# Interface substitutions in a nanobody against a Rhizophagus SAM domain-containing protein

The target was a SAM domain-containing protein from Rhizophagus.

Target sequence: MSSSASTSTDPLFEEVKGYSTEQLITYLQTKIFNFKENDFTILRNQRINGQAIVTMTQKEFSNPPFNFIYELARNLSNLIARLNNQNTSYKCLD

Starting nanobody, numbered sequentially along the chain: QVQLQESGGGLVQSGGSLRLSCAASRNISRFFAMGWYRQAPGNQRELVASILDDGFTLYVDSVKGRFTISRDIAENTVYLQMNSLNPEDTAVYYCKGEERDGGTYYKYWGKGTQVTVSS

Co-folded model of the target and the binder:
């Protein structure tokens, strides 16, 4: 039993990795509330999909061509880290 | 332009169900994305559920397993079936449609429908 009807807050890493750009943008809206329309436009213009975003760093988000503000870049980096931990959690790695 | 009109809101007891409808004035197959959002007093409007033109659906965690988004292209309508409602679901629910035409991005909002869940 799980309050986590909500706890599967994140799709499996493999699911996110397979997202198209529009699927990714939809997913990000469920997790990060301070996205602005221009930020989505940047992701679209750079053709960022799930496979790409799961490998990206906070530094990449903060620099051209993304130039995301610190809070957004940090939130994305934390989300990506959480997804990667989910991927390895069954292996009991820390 | 496109008009979106929500209906189906109201007062319901905790544990109850409601089905929201969002009727569009034009063919909804033109939207690459449609979704339901909600706004409780003092909060920002937040995504509840989304459906893309390829059938992809996504839900926020707080509603996953309880809510189902669907669409009926013949009726030009998007639905949100809301089951096992609780007081925290109380909000104004808005329908959103998104389309791209000639590289230009358009989004449309409905006027909202109130959902109130009593304990």
């Amino acid at each position: 039993m799980s309050s986590s009807a909500s706890t599967s807050t994140d799709p499996l890493f493999e699911e996110v990795k397979g997202y198209s750009t529009e699927q990714l943008i939809t997913y990000l809206q469920t997790k990060i509330f301070n996205f602005k329309e221009n930020d989505f436009t940047i992701l679209r213009n750079q053709r960022i999909n799930g496979q790409a975003i799961v490998t990206m760093t906070q530094k990449e988000f903060s620099n051209p061509p993304f130039n995301f503000i610190y809070e957004l870049a940090r939130n994305l980096s934390n989300l990506i880290a959480r997804l990667n931990n989910q991927n390895t959690s069954y292996k009991c790695l820390d | 332009q496109v008009q979106l009109q929500e209906s189906g809101g109201g007062l319901v007891q905790s544990g109850g169900s409601l089905r929201l409808s969002c009727a569009a004035s034009r063919n909804i197959s033109r939207f690459f994305a449609m979704g339901w959002y909600r706004q409780a007093p003092g909060n920002q409007r937040e995504l509840v559920a989304s459906i893309l033109d390829d059938g992809f659906t996504l839900y926020v965690d707080s509603v996953k397993g309880r809510f189902t988004i669907s669409r009926d292209i013949a009726e030009n309508t998007v639905y949100l079936q809301m089951n096992s409602l609780n007081p925290e679901d109380t909000a104004v629910y808005y329908c959103k449609g998104e389309e791209r035409d000639g590289g230009t991005y358009y989004k449309y909002w409905g006027k909202g429908t109130q959902v109130t869940v009593s304990s």

All structures and binding outcomes here came from computed predictions rather than measurement.

## 1. F32L+Y105Q

In the starting binder, the initial incumbent, F32 of CDR1 lay against target E22, and Y105 of CDR3 against target R44. The F32L+Y105Q variant was predicted to underperform the incumbent and was discarded. It could not be placed reliably on the target. Flat aromatic rings may cover these charged side chains better than leucine or glutamine can.

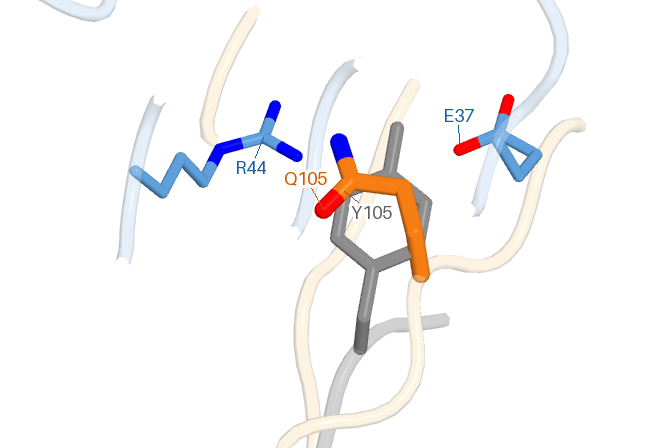
Y105Q near target E37 and R44, with the old side chain in gray, the new one in orange and target residues in blue. Each close-up shows one of several predicted models, with close polar atoms joined by dashes; some don't hold up in repeat predictions, and the text doesn't count them.

## 2. L52K+L58K

Both leucines belonged to the binder's CDR2, where L52 contacted target E22 and Q23, and L58 contacted target T26, Y27 and T30. The predicted outcome for L52K+L58K, relative to the incumbent, was a large loss. No dependable binding mode emerged. Although a lysine might have paired with target E22, burying charges against this mostly neutral helical surface was probably costly.

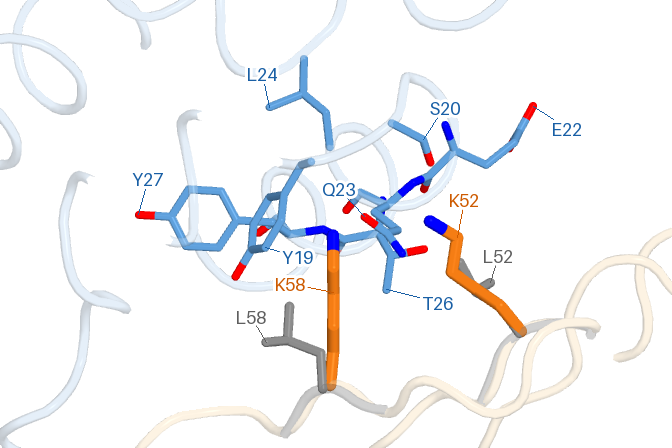
L52K+L58K, superimposed on the earlier pose, near target E22, Q23, T26 and Y27.

## 3. L58A+T104N

L58A shortened the binder leucine that spanned target T26, Y27 and T30, while T104N altered a CDR3 residue with no consistent target contact. The modelled hold on the target became much tighter, and this variant became the incumbent.

A58 touched only target T26, and N104 remained unengaged. Binder L52 now reached target T26 as well, while binder Y37 lost its hydrogen bond to target Q29 and binder D61 no longer rested against target T9. Removing bulk at 58 may have let CDR2 settle better against the helix, although a contribution from T104N could not be excluded.

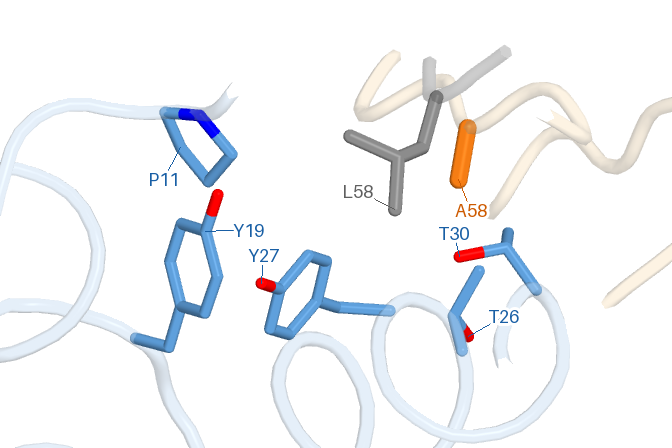
L58A beside target T26, Y27 and T30.

## 4. L52V+F56L

These substitutions shrank binder L52, which contacted target E22, Q23 and T26, and binder F56, which contacted target Y19, Q23 and T26. With L52V+F56L in place, the incumbent was predicted to remain by far the better binder. The variant's position on the target was uncertain. Both replacements were hydrophobic, so reach and shape probably mattered as well as nonpolar character.

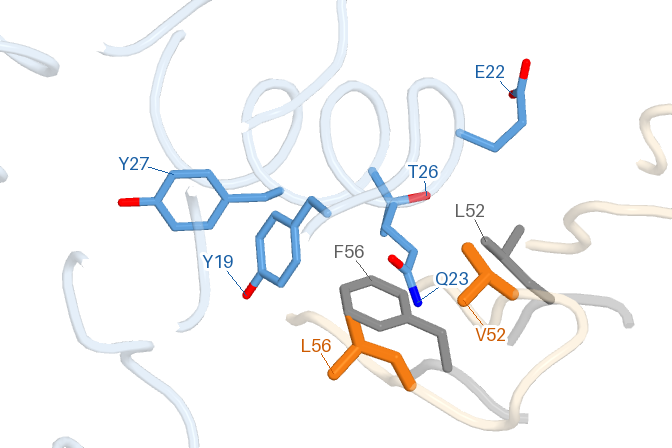
L52V+F56L near target Y19, E22, Q23 and T26.

## 5. A58F+Y105L

Binder A58 touched target T26, while binder Y105 both lay against target R44 and hydrogen-bonded to it. When A58F+Y105L was introduced, the predicted complex was much weaker, with no well-defined arrangement. Leucine could not supply the tyrosine's hydrogen bond, and phenylalanine may have crowded position 58.

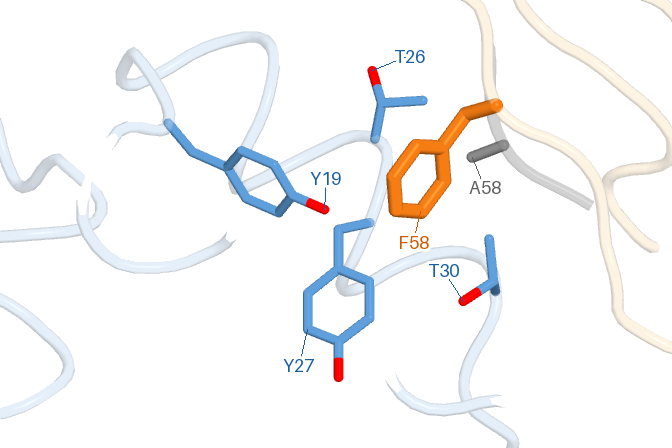
A58F near target Y19, T26, Y27 and T30.

## 6. S50I+L52F

This variant enlarged two CDR2 residues of the binder: S50, which only grazed target T26, and L52, which met target E22, Q23 and T26. Its predicted binding fell far short of the incumbent's. No pose could be trusted, perhaps because a branched side chain and a ring could not both fit against the helix.

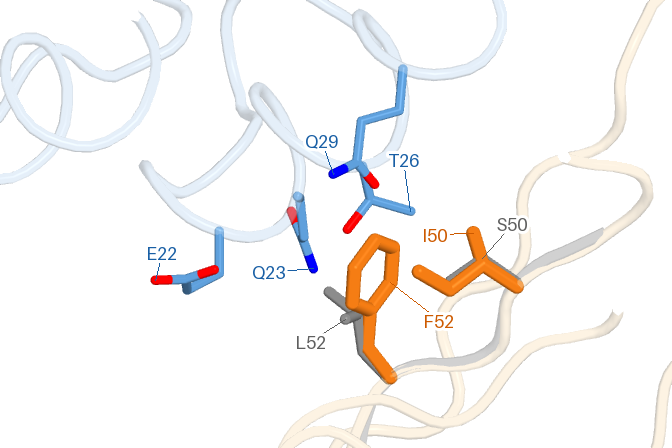
S50I+L52F, superimposed on the earlier pose, near target E22, Q23, T26 and Q29.

## 7. F32K+F56A

Binder F32 rested on target E22, and binder F56 covered target Y19, Q23 and T26. The computed result of F32K+F56A was a large loss against the incumbent, and the variant found no convincing placement. Any attraction between the lysine and target E22 was probably too little to offset removing both rings.

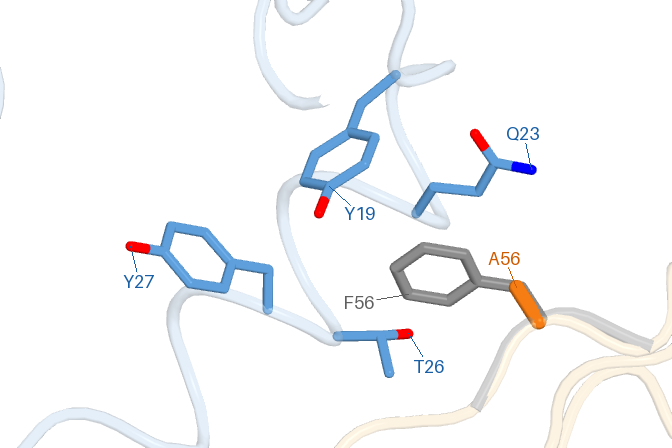
F56A, superimposed on the earlier pose, near target Y19, Q23, T26 and Y27.

## 8. F32Y+A58F

F32Y added a hydroxyl to the binder ring lying on target E22, and A58F placed a ring where binder alanine had touched target T26. The predicted effect was a much looser hold.

Y32 nevertheless kept the contact with target E22 and hydrogen-bonded to target R44. F58 spread across target Y19, Q23, T26 and Y27, while binder F56 lost target T26. The new ring may have competed with F56 for the same surface, so that additional contacts did not amount to a better fit.

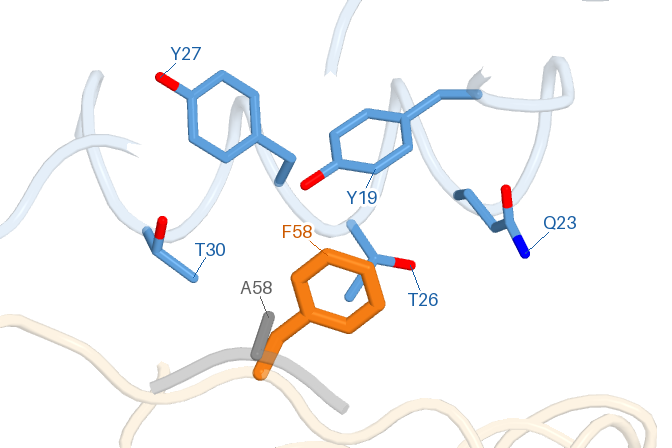
A58F beside target Y19, Q23, T26 and Y27.

## 9. L52M+D54K

Binder L52 contacted target E22, Q23 and T26, and the nearby CDR2 residue D54 hydrogen-bonded to target Q23. With L52M+D54K, the incumbent was expected to remain the better binder.

M52 retained target E22 and Q23 but not T26, and K54 made no lasting contact. Binder A58 also lost target T26, and framework residues L47 and V60 lost target T30. Binder Y37 regained its hydrogen bond to target Q29, while binder E98 formed a salt bridge with target R44 but approached the like-charged target E22. Losing the aspartate's hydrogen bond may have helped shift the binder along the helix.

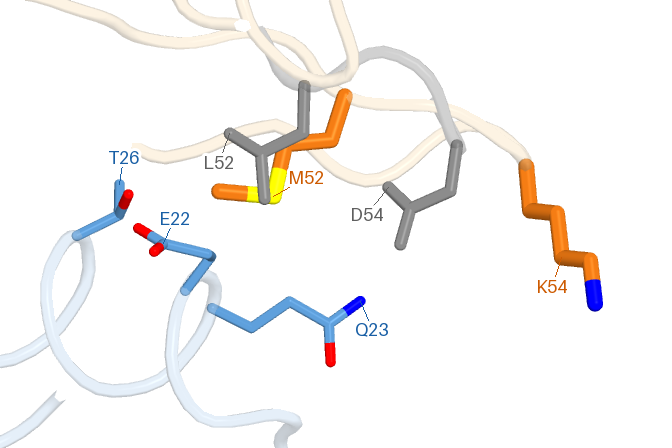
L52M+D54K near target E22, Q23 and T26.

## 10. L52F+F56D

This pair put a ring at binder position 52, facing target E22, Q23 and T26, and an acid at position 56, facing target Y19, Q23 and T26. The modelled complex was much weaker than the incumbent's, and its geometry was unresolved. Aspartate would be costly to bury where a phenylalanine had been, and a ring at 52 apparently did not compensate.

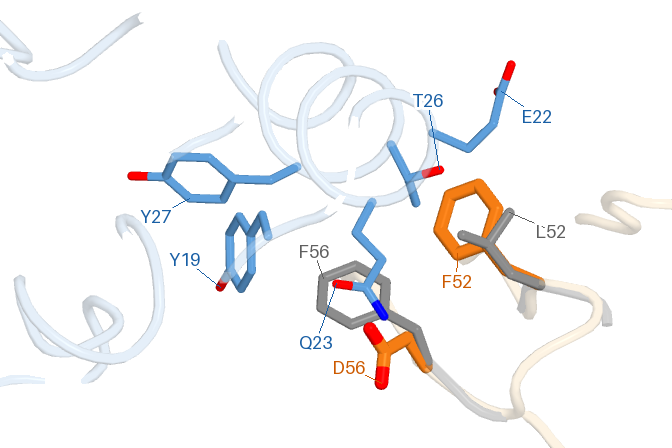
L52F+F56D, superimposed on the earlier pose, near target Y19, E22, Q23 and T26.

## 11. F56L+R100Y

Binder F56 lay across target Y19, Q23 and T26, while R100 of CDR3 formed a salt bridge with target E22. The F56L+R100Y variant was predicted to underperform the incumbent by a wide margin. It had no reliable docking arrangement, plausibly because it gave up both an aromatic surface and a complementary charge.

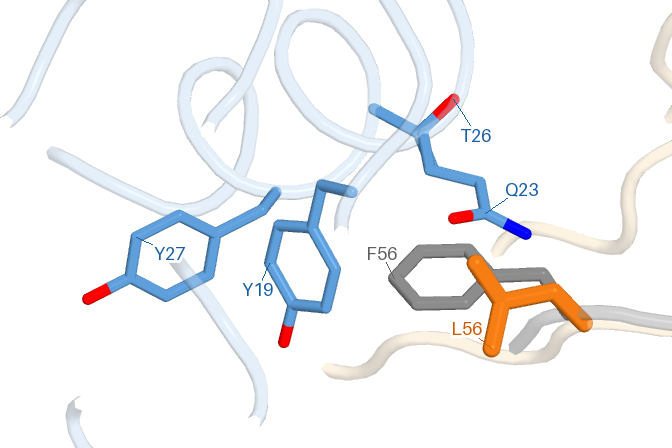
F56L, superimposed on the earlier pose, near target Y19, Q23, T26 and Y27.

## 12. S50G+Y59H

Both CDR2 residues were marginal to the interface, with binder S50 brushing target T26 and binder Y59 brushing target T30. The predicted outcome for S50G+Y59H was a gain, and the variant replaced the incumbent.

G50 and H59 remained just as peripheral. Elsewhere, binder K96 gained a salt bridge with target E37, while binder L47 lost target T30 and binder L52 lost target T26. The smaller residues may have allowed a favorable adjustment of the pose, but their own contacts did not explain the gain.

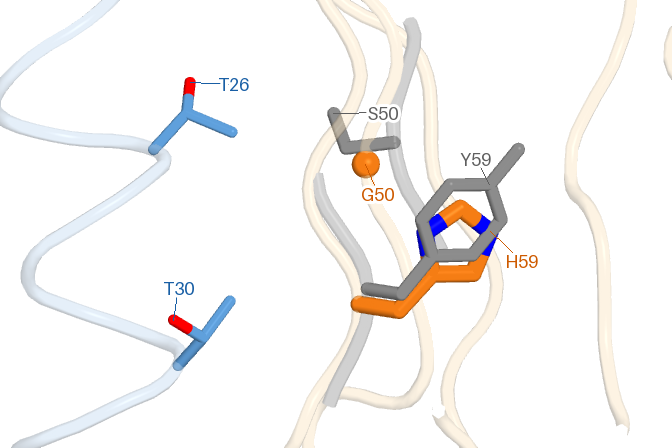
S50G+Y59H near target T26 and T30.

## 13. A58L+H59Y

This variant restored the binder's original residues where A58 touched target T26 and H59 skimmed target T30. Its computed hold on the target was much looser than the incumbent's.

L58 again spanned target T26, Y27 and T30, and Y59 stayed marginal. Binder E98 gained a salt bridge with target R44, but binder V60 lost target T30 and binder K107 lost its salt bridge with target E37. Since N104 was retained, the result supported the inference that bulk at 58 was unfavorable, though the change at 59 may also have contributed.

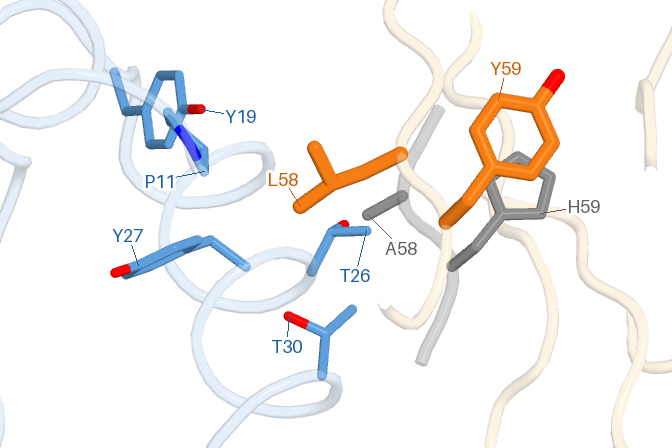
A58L+H59Y near target T26, Y27 and T30.

## 14. G50P+F56S

Binder G50 lay at the edge of contact with target T26, and binder F56 covered target Y19, Q23 and T26. After G50P+F56S, the incumbent was predicted to be much the stronger binder. The variant could not be positioned with confidence. Proline may have strained the backbone at the base of CDR2, while serine offered little of the ring's surface.

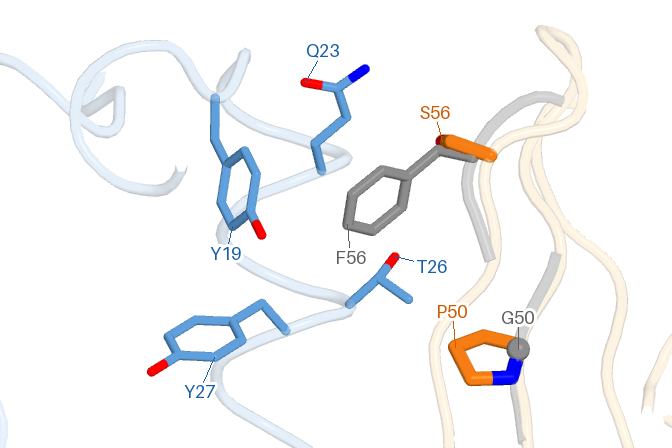
G50P+F56S, superimposed on the earlier pose, near target Y19, Q23, T26 and Y27.

## 15. G50Q+F56W

Here binder G50, close to target T26, gained a polar side chain, and the binder ring against target Y19, Q23 and T26 was enlarged. The predicted complex was far weaker and lacked a dependable pose. Preserving aromatic character at 56 was not enough in this pairing, possibly because tryptophan, glutamine or both needed more room than was available.

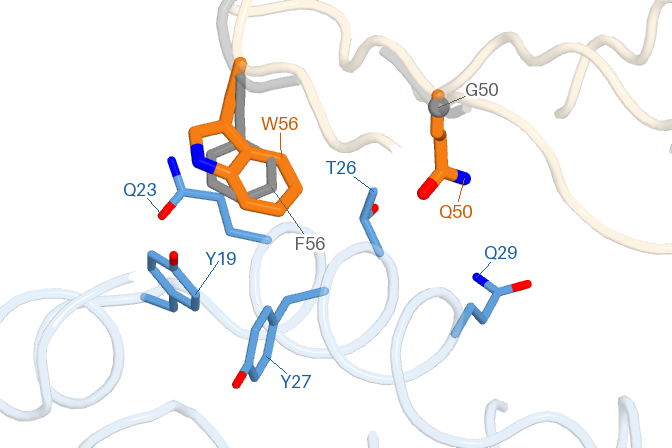
G50Q+F56W, superimposed on the earlier pose, near target Y19, Q23, T26 and Q29.

## 16. L52I+A58V

Both substitutions introduced β-branched residues into the binder, where L52 contacted target E22 and Q23 and A58 contacted target T26. The variant's predicted binding greatly underperformed the incumbent's.

I52 added target T26, and V58 added target Y27 and T30. Binder F32 also reached target R44, and binder L47 regained target T30. These extra contacts did not explain the loss, although branching close to the backbone may have hindered the seating of CDR2.

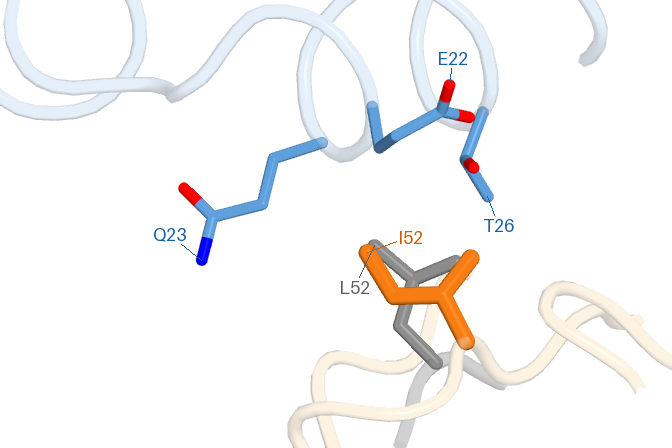
L52I beside target E22, Q23 and T26.

## 17. F56N+A58S

This pair made two nonpolar binder residues polar: F56, against target Y19, Q23 and T26, and A58, against target T26. The predicted outcome was a large loss relative to the incumbent, with no credible binding mode. Serine kept position 58 small, so the likelier causes were the missing ring at 56 or the cost of burying polar groups.

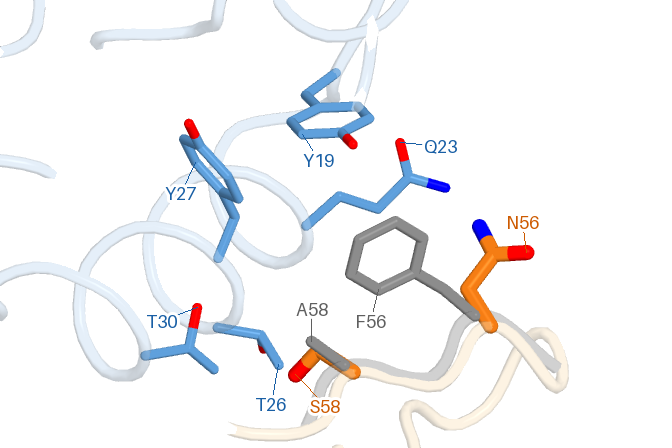
F56N+A58S, superimposed on the earlier pose, near target Y19, Q23, T26 and T30.

## The final design and the target's preferences

The best design was variant 12, which carried S50G+L58A+Y59H+T104N. It had a confidently modelled interface and was predicted to bind far better than the starting nanobody.

Final sequence: QVQLQESGGGLVQSGGSLRLSCAASRNISRFFAMGWYRQAPGNQRELVAGILDDGFTAHVDSVKGRFTISRDIAENTVYLQMNSLNPEDTAVYYCKGEERDGGNYYKYWGKGTQVTVSS

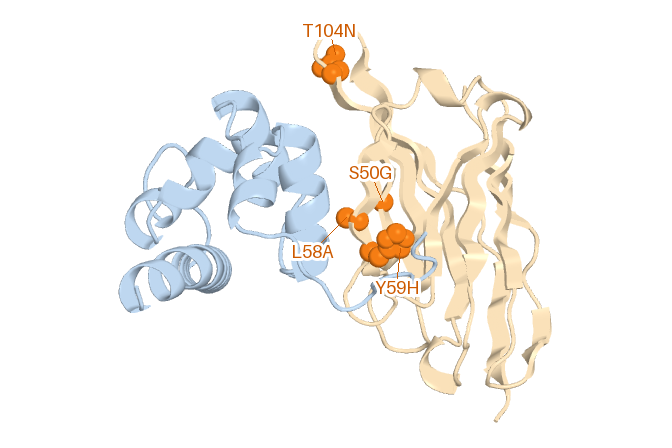
The final complex, with the target in pale blue, the binder in pale orange and the side chains that differ from the start as orange spheres.

The predictions favored a closely fitted CDR2 against the target's helical surface from E22 to T30 and the adjacent loop residue Y19. On the binder, this meant phenylalanine at 56 over target Y19, Q23 and T26, leucine at 52 against target E22 and Q23, and aspartate at 54 hydrogen-bonding to target Q23. Small residues were favored near target T26, namely alanine at 58 and glycine at 50. Framework residues L47 and V60 added nonpolar contacts with target Q29 and T30, respectively.

Around this core, the models favored aromatic rings and complementary charges. Binder F32 and R100 engaged target E22, binder Y105 lay against target R44, and binder K96 and K107 paired with target E37. Binder D61 paired with target K31 and binder K64 with target D10, although each also sat near a like charge.

The predictions argued against bulk at binder positions 50 and 58, against new charges in the CDR2 core, and against replacing L52 or F56, even conservatively. Extra contacts alone did not signal better predicted binding. Because every variant carried two substitutions, these preferences remain inferences about the individual positions.